The target was a phosphohydrolase from Microbacterium, or possibly one domain of it, with this sequence: MAVMAHRSQTDKSGVAYITHPARVAARFNPATKPLEHCAAWLHDVVEHTDLTLDDLWTAGIHPKVLALVALLTPRAELSTEEYYARIAADPRALAVKVADIDDNTNPARLQKLHLNVRERMKSKYARARQALGLTETEGAH

The starting design was a minibinder of 91 residues: MSDEEQKEIIQLIILLLDSAGQAIPEAIENNNKDEEFLLAISTPLTTAELIFKKFVKKKKEDGDDDDDEEILEGIKAEIDFLKKKFEELKQ

The site was largely helical and largely nonpolar. The binder's first helix lay against the target's Trp41 and reached Thr19 and His37. Its second helix ran from the target's Pro30, Pro34 and Leu35, across Cys38, Leu42 and His62, to Leu51 and Ala59, with salt bridges to the target's Lys64 and Asp55. All structures and outcomes described here were computed, and none has been tested by experiment. Each variant was compared with the parent sequence, meaning the best design up to that point.

The first mutation was S19D, in the binder's first helix. Ser19 had formed a hydrogen bond with the target's His37 and rested against Trp41. Predicted affinity was much higher, and this variant became the parent sequence. Asp19 hydrogen-bonded to both His37 and Trp41, while the binder's Ala40 and Thr43 gained contacts with the target's Pro34 and Ile61, respectively. A carboxylate can accept hydrogen bonds from the ring NH groups of both histidine and tryptophan, which probably anchored the helix better than a serine hydroxyl could.

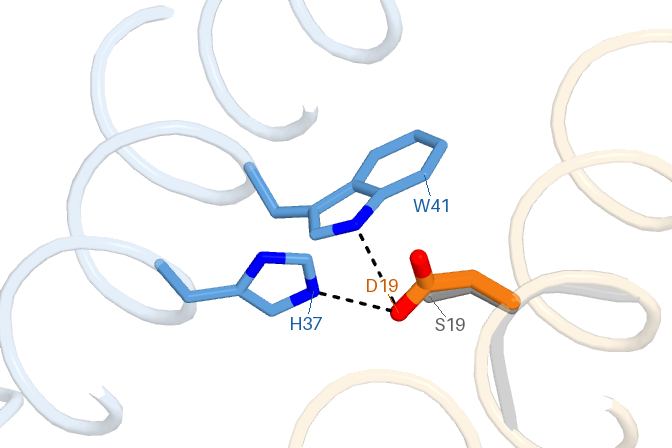
S19D beside the target's His37 and Trp41, with the old binder overlaid on the new pose, the old side chain in gray, the new one in orange and target residues in blue. The close-ups each come from a single predicted structure, whose polar contacts are dashed; the description keeps to bonds found in a majority of the models.

L16V shortened a binder leucine that lay against the target's Trp41. The modelled interaction became much weaker. Val16 still touched Trp41, so the contacts alone did not explain the loss. Valine has less reach and is less comfortable in a helix, and either could have spoiled the fit against the indole ring.

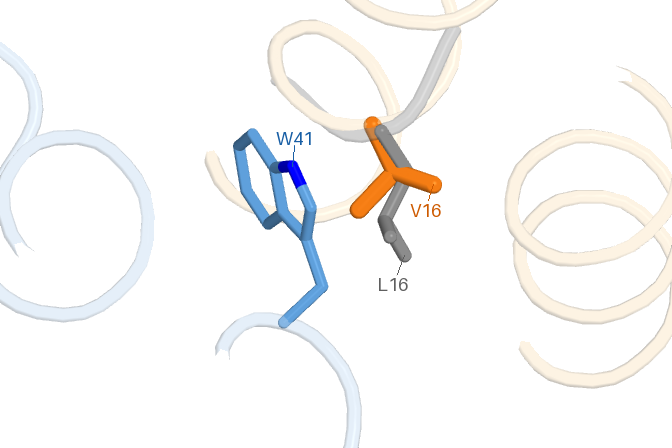
L16V and the target's Trp41, with the old binder overlaid on the new pose.

In the second helix, I51V removed a methyl group from the binder's Ile51, which touched the target's Leu51. The variant ranked level with the parent sequence and was not kept. Val51 only grazed that leucine, suggesting that the original contact had contributed little.

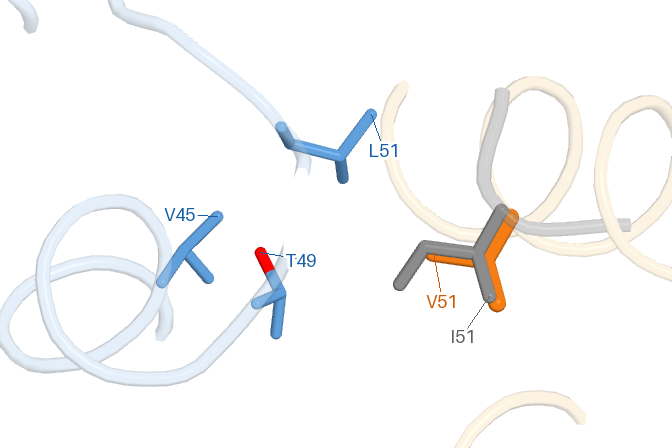
I51V with the target's Val45, Thr49 and Leu51.

Q11E put a negative charge on the binder's Gln11, which had only brushed the target's Ala16. Predicted affinity hardly moved. Glu11 made a similarly faint contact with the target's Thr19, and the position seemed too peripheral for the charge to matter.

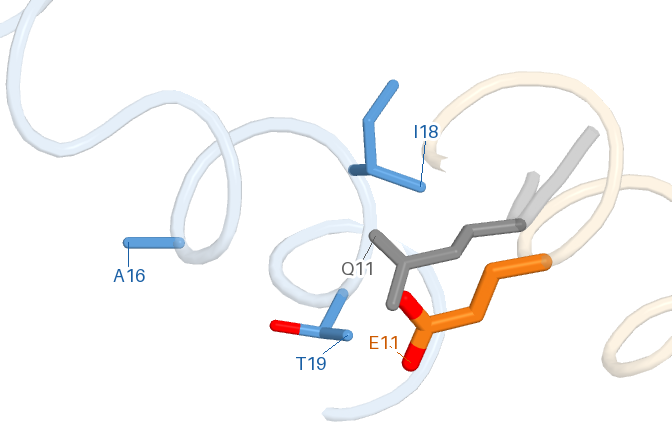
Q11E near the target's Ala16, Ile18 and Thr19.

L39E introduced a charge at the binder's Leu39, which sat against the target's His62. This variant ranked far lower. Glu39 kept the contact and even formed a hydrogen bond to the backbone of His62. With the target's Leu35 and Val65 nearby, the cost of stripping water from a carboxylate probably outweighed that bond.

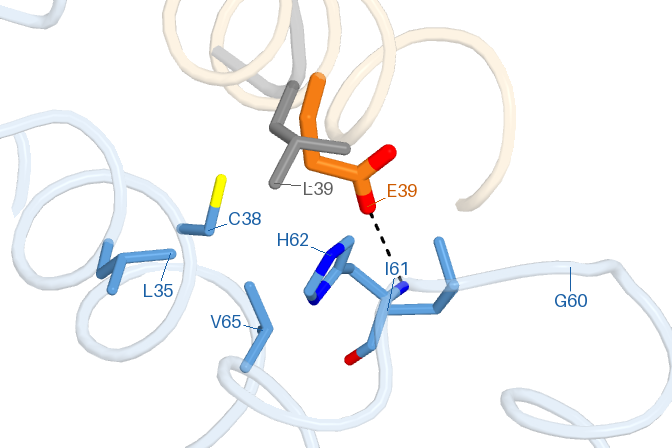
L39E among the target's Leu35, Cys38, Ile61, His62 and Val65.

Q11L returned to the binder's Gln11 and its faint contact with the target's Ala16, this time with a nonpolar side chain. The modelled interaction was essentially unchanged, and glutamine stayed. Leu11 only skimmed the target's Ile18 and Thr19, apparently burying too little surface to help.

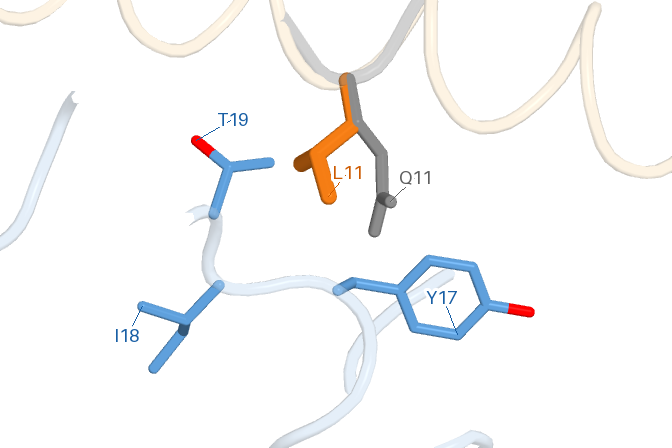
Q11L near the target's Tyr17, Ile18 and Thr19, with the old binder overlaid on the new pose.

The next variant combined S2A, L16N, F37I and A40I. The binder's Ser2 had no lasting contact, Leu16 touched the target's Trp41, Phe37 lay on Pro30 and Ala31, and Ala40 lay on Pro30 and Pro34. Predicted affinity fell sharply. The binder could not be placed reliably, so no new contacts could be read. Losing Leu16 was a plausible cause, given L16V, but crowding by Ile40 or loss of the aromatic ring could also have contributed.

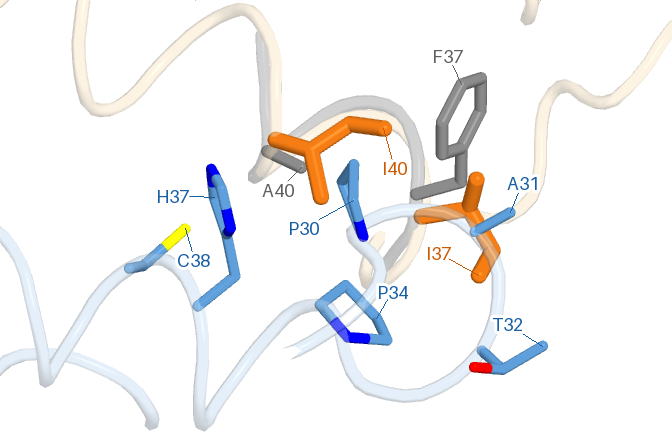
A40I and F37I near the target's Pro30, Ala31, Pro34 and Cys38, with the variant overlaid on the parent's pose.

E5Q, F37Y, T43Y and L50M were also made together. The binder's Glu5 had no steady partner, Phe37 covered the target's Pro30 and Ala31, Thr43 fitted against Cys38, Leu42 and Ile61, and Leu50 met Leu51 and Asp55. The combination ranked far below the parent sequence, and its position on the target was uncertain. A tyrosine may have been too large for the space around Thr43, although that mutation was never tested alone.

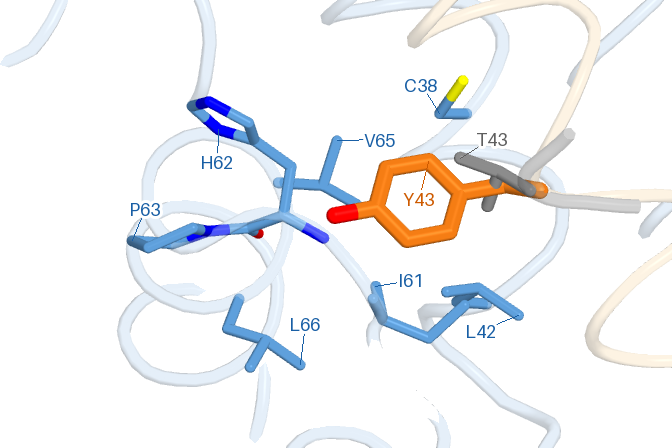
T43Y with the target's Cys38, Leu42, Ile61 and Val65, with the variant overlaid on the parent's pose.

L15F placed an aromatic ring where the binder's Leu15 touched the target's Thr19 and Trp41. Predicted affinity stayed about the same, and leucine was retained. Phe15 kept those contacts and added Ile18. There appeared to be room for a larger nonpolar group, but no clear benefit from filling it.

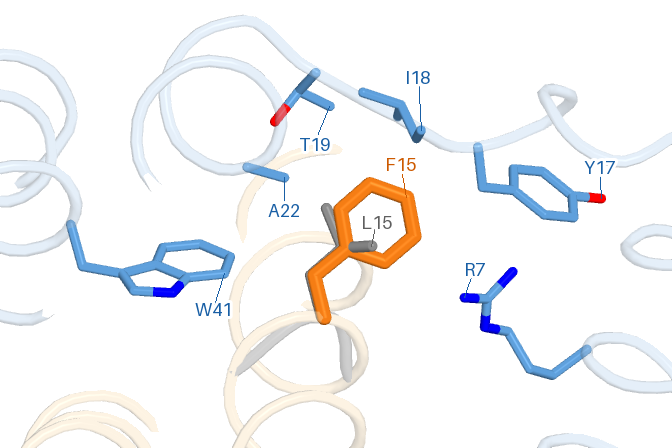
L15F beside the target's Ile18, Thr19 and Trp41, with the old binder overlaid on the new pose.

Another variant carried E8V, L16Y, L39M and A40M. The binder's Glu8 had no stable contact, whereas Leu16 rested on the target's Trp41, Leu39 on His62, and Ala40 on Pro30 and Pro34. The modelled interaction weakened greatly, and no dependable binding geometry emerged. The larger side chains at positions 16 and 40 may have held the helices away from the target, but the individual effects could not be separated.

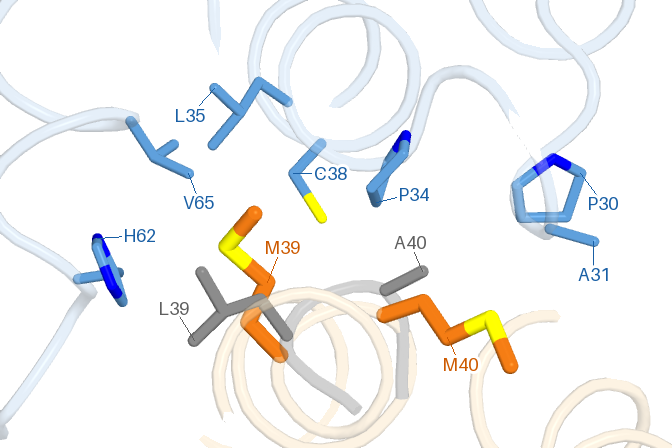
L39M and A40M near the target's Pro30, Pro34, Leu35, Cys38 and His62.

E4T, L16E, E26D and A40M followed as a set. The binder's Glu4 had no regular partner and Glu26 only grazed the target's Ala31, while Leu16 lay against Trp41 and Ala40 against Pro30 and Pro34. Predicted affinity was far lower. Again the binder's placement was unreliable. A charge against the tryptophan and extra bulk against the prolines were both reasonable suspects.

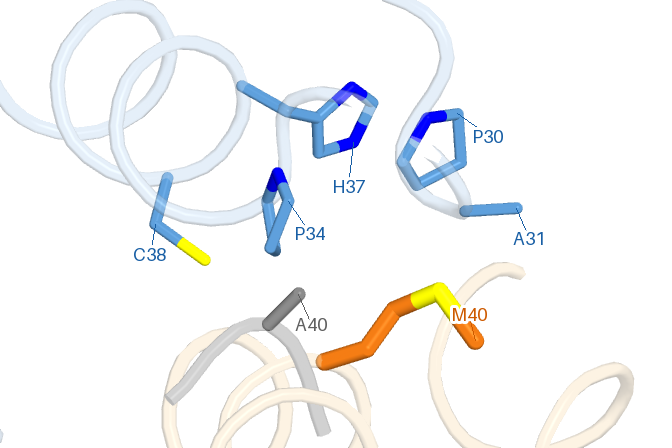
A40M with the target's Pro30, Ala31, Pro34, His37 and Cys38.

E4Q neutralized the binder's Glu4, which made no steady contact with the target. It ranked alongside the parent sequence and was not carried forward. Gln4 also lacked a partner, which probably explained the indifference, although the binder shifted and its Leu12 came against the target's Ile18.

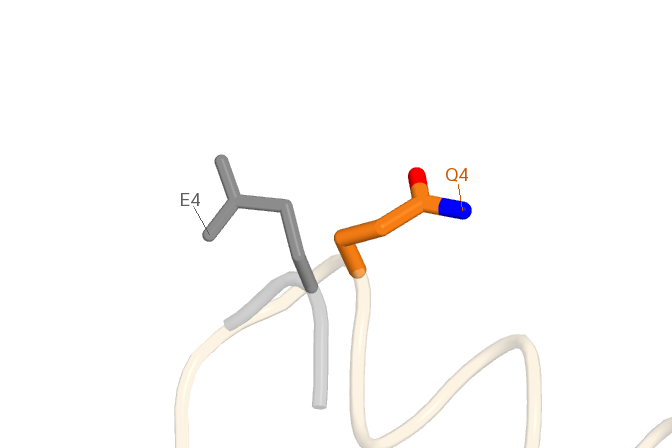
E4Q, with no target residue close enough to be drawn.

S2E added a charge near the binder's N terminus, where Ser2 lay in a loop with no persistent target contact. There was no appreciable change in predicted affinity, so serine stayed. Glu2 found no partner either, consistent with a position outside the interface.

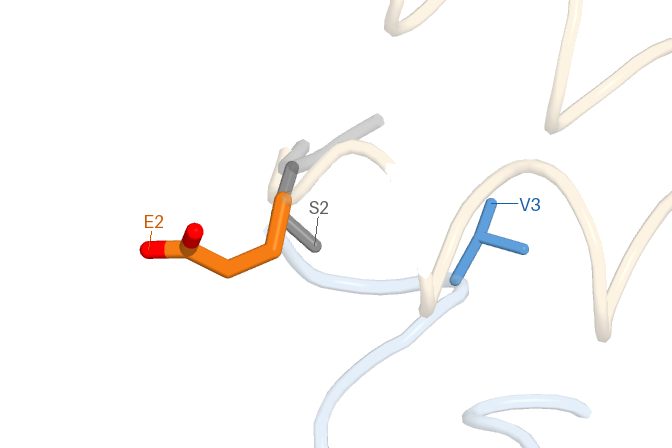
S2E and the target's Val3.

L50M was then made alone, replacing the binder leucine that touched the target's Leu51 and Asp55. The modelled interaction was about as strong as before, and the parent sequence stood. Met50 lay against the target's Leu51, Leu56 and Ala59, and the binder's Leu12 picked up Ile18. The patch seemed to accept either nonpolar side chain, so L50M alone was unlikely to explain the earlier loss in the variant with T43Y.

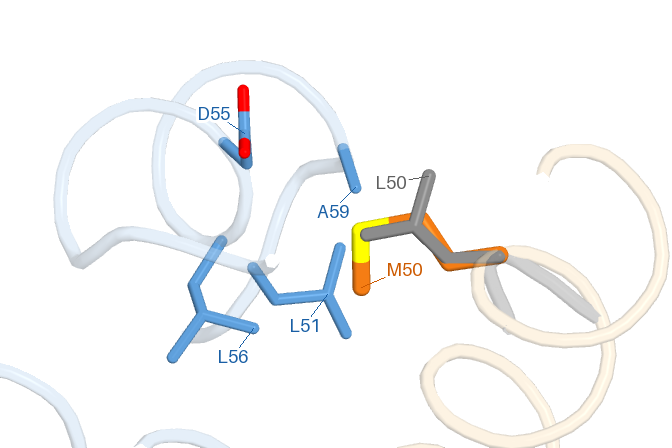
L50M against the target's Leu51, Asp55, Leu56 and Ala59.

S2P, L12N, E36N and A40Y came next, in one variant. The binder's Ser2 had no steady contact, and Leu12 lightly touched the target's Trp41 and Thr49. Glu36 lay on the target's Pro34 and Leu35 and formed a salt bridge with Lys64, while Ala40 sat on Pro30 and Pro34. The variant ranked much lower.

The binder's Pro2 remained unengaged, Asn12 hydrogen-bonded to the target's Thr19, Asn36 kept only Pro34, and Tyr40 met Pro30 and His37. The binder's Gln11 gained the target's Tyr17, and Leu39 gained Leu35 and Val65, but Asp19 no longer packed against Trp41. The missing salt bridge and disturbed packing at the tryptophan may have outweighed these gains, though no single mutation could be blamed.

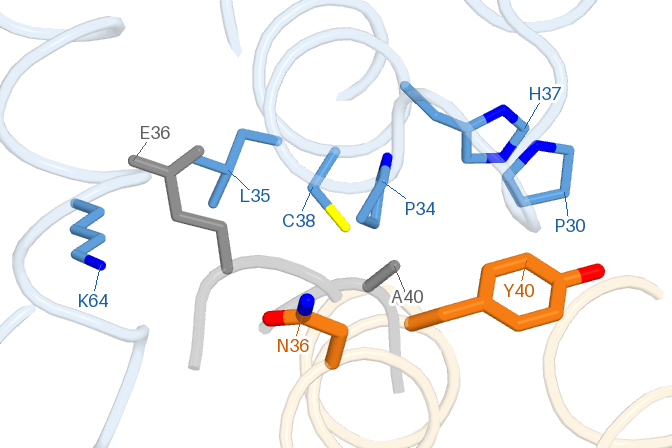
A40Y and E36N with the target's Pro30, Pro34, Leu35, His37 and Lys64.

L15I, D19L, E36D and L39A altered both helices. The binder's Leu15 had touched the target's Thr19 and Trp41, and Asp19 had hydrogen-bonded to His37 and Trp41. Glu36 had contacted Pro34 and Leu35 and paired with Lys64, and Leu39 had rested on His62. Predicted affinity dropped steeply, and the binder had no well-defined position. Leucine could not supply the hydrogen bonds of Asp19, a likely cause given S19D, and Ala39 may also have left a gap.

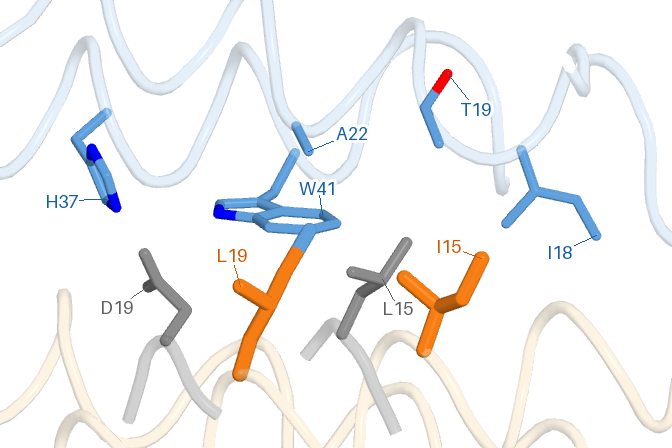
L15I and D19L near the target's Ile18, Thr19, His37 and Trp41.

E36D, L39I, P44I and I51L all fell in the second helix. The binder's Glu36 had lain on the target's Pro34 and Leu35 and paired with Lys64, Leu39 had touched His62, Pro44 had lacked a steady contact, and Ile51 had met the target's Leu51. The modelled interaction got stronger, and all four mutations were kept.

Asp36 preserved the packing and the salt bridge, and Ile39 stayed on His62. Ile44 reached the target's Cys38 and Trp41, and the binder's Leu51 touched the target's Thr49 and Leu51. The binder also shifted: its Leu12 settled against Trp41, Ala40 traded Pro30 for Cys38, and Thr46 lost Ala59. P44I offered an appealing explanation, since it added nonpolar contact and removed a proline from a helix, but no variant isolated it.

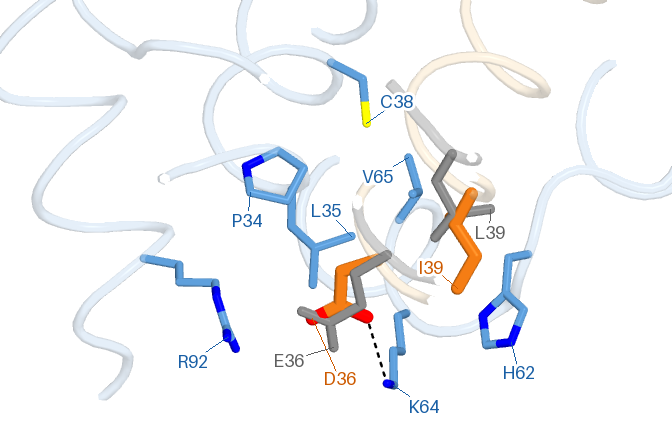
E36D and L39I among the target's Pro34, Leu35, His62, Lys64 and Val65.

That variant was the best design overall. It carried S19D, E36D, L39I, P44I and I51L, ranked far higher than the starting design, and had a confidently predicted interface. Its sequence was: MSDEEQKEIIQLIILLLDDAGQAIPEAIENNNKDEDFLIAISTILTTAELLFKKFVKKKKEDGDDDDDEEILEGIKAEIDFLKKKFEELKQ

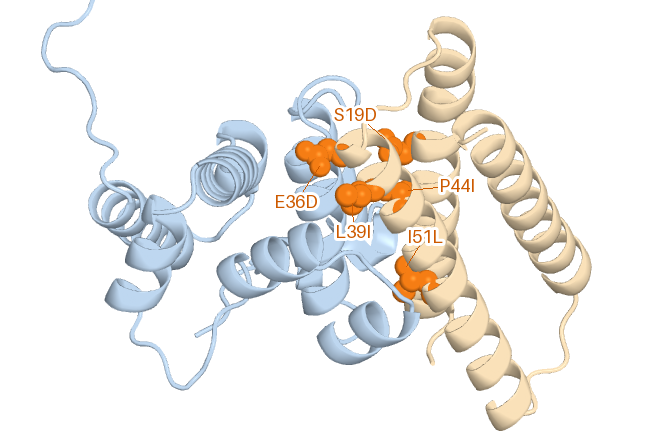
The final complex, with the target in pale blue, the binder in pale orange and side chains that differ from the start as orange spheres.

The predictions favored a binder that surrounded the target's Trp41 with nonpolar side chains, at binder positions 12, 15, 16 and 44, and placed an aspartate beside it at position 19. In the final design that aspartate hydrogen-bonded to the target's His37 and packed against Trp41. Leucine was preferred at position 16, whereas position 15 also accepted phenylalanine.

Along the second helix, the favored pattern was an acid at position 36 for the target's Lys64, leucine or isoleucine at 39 against His62, and small residues at 40 and 43 beside Cys38. Nonpolar residues at 50 and 51 covered the target's Leu51, with some freedom of shape, and the binder's Lys54 paired with Asp55. The mutations tried singly at positions 2, 4 and 11 made little difference. The clearest things to avoid were shortening Leu16 to valine and putting a negative charge at 39. The predictions also argued against bulk at 40 or 43 and against losing the acid at 19 or 36, though that evidence came mostly from combined mutations.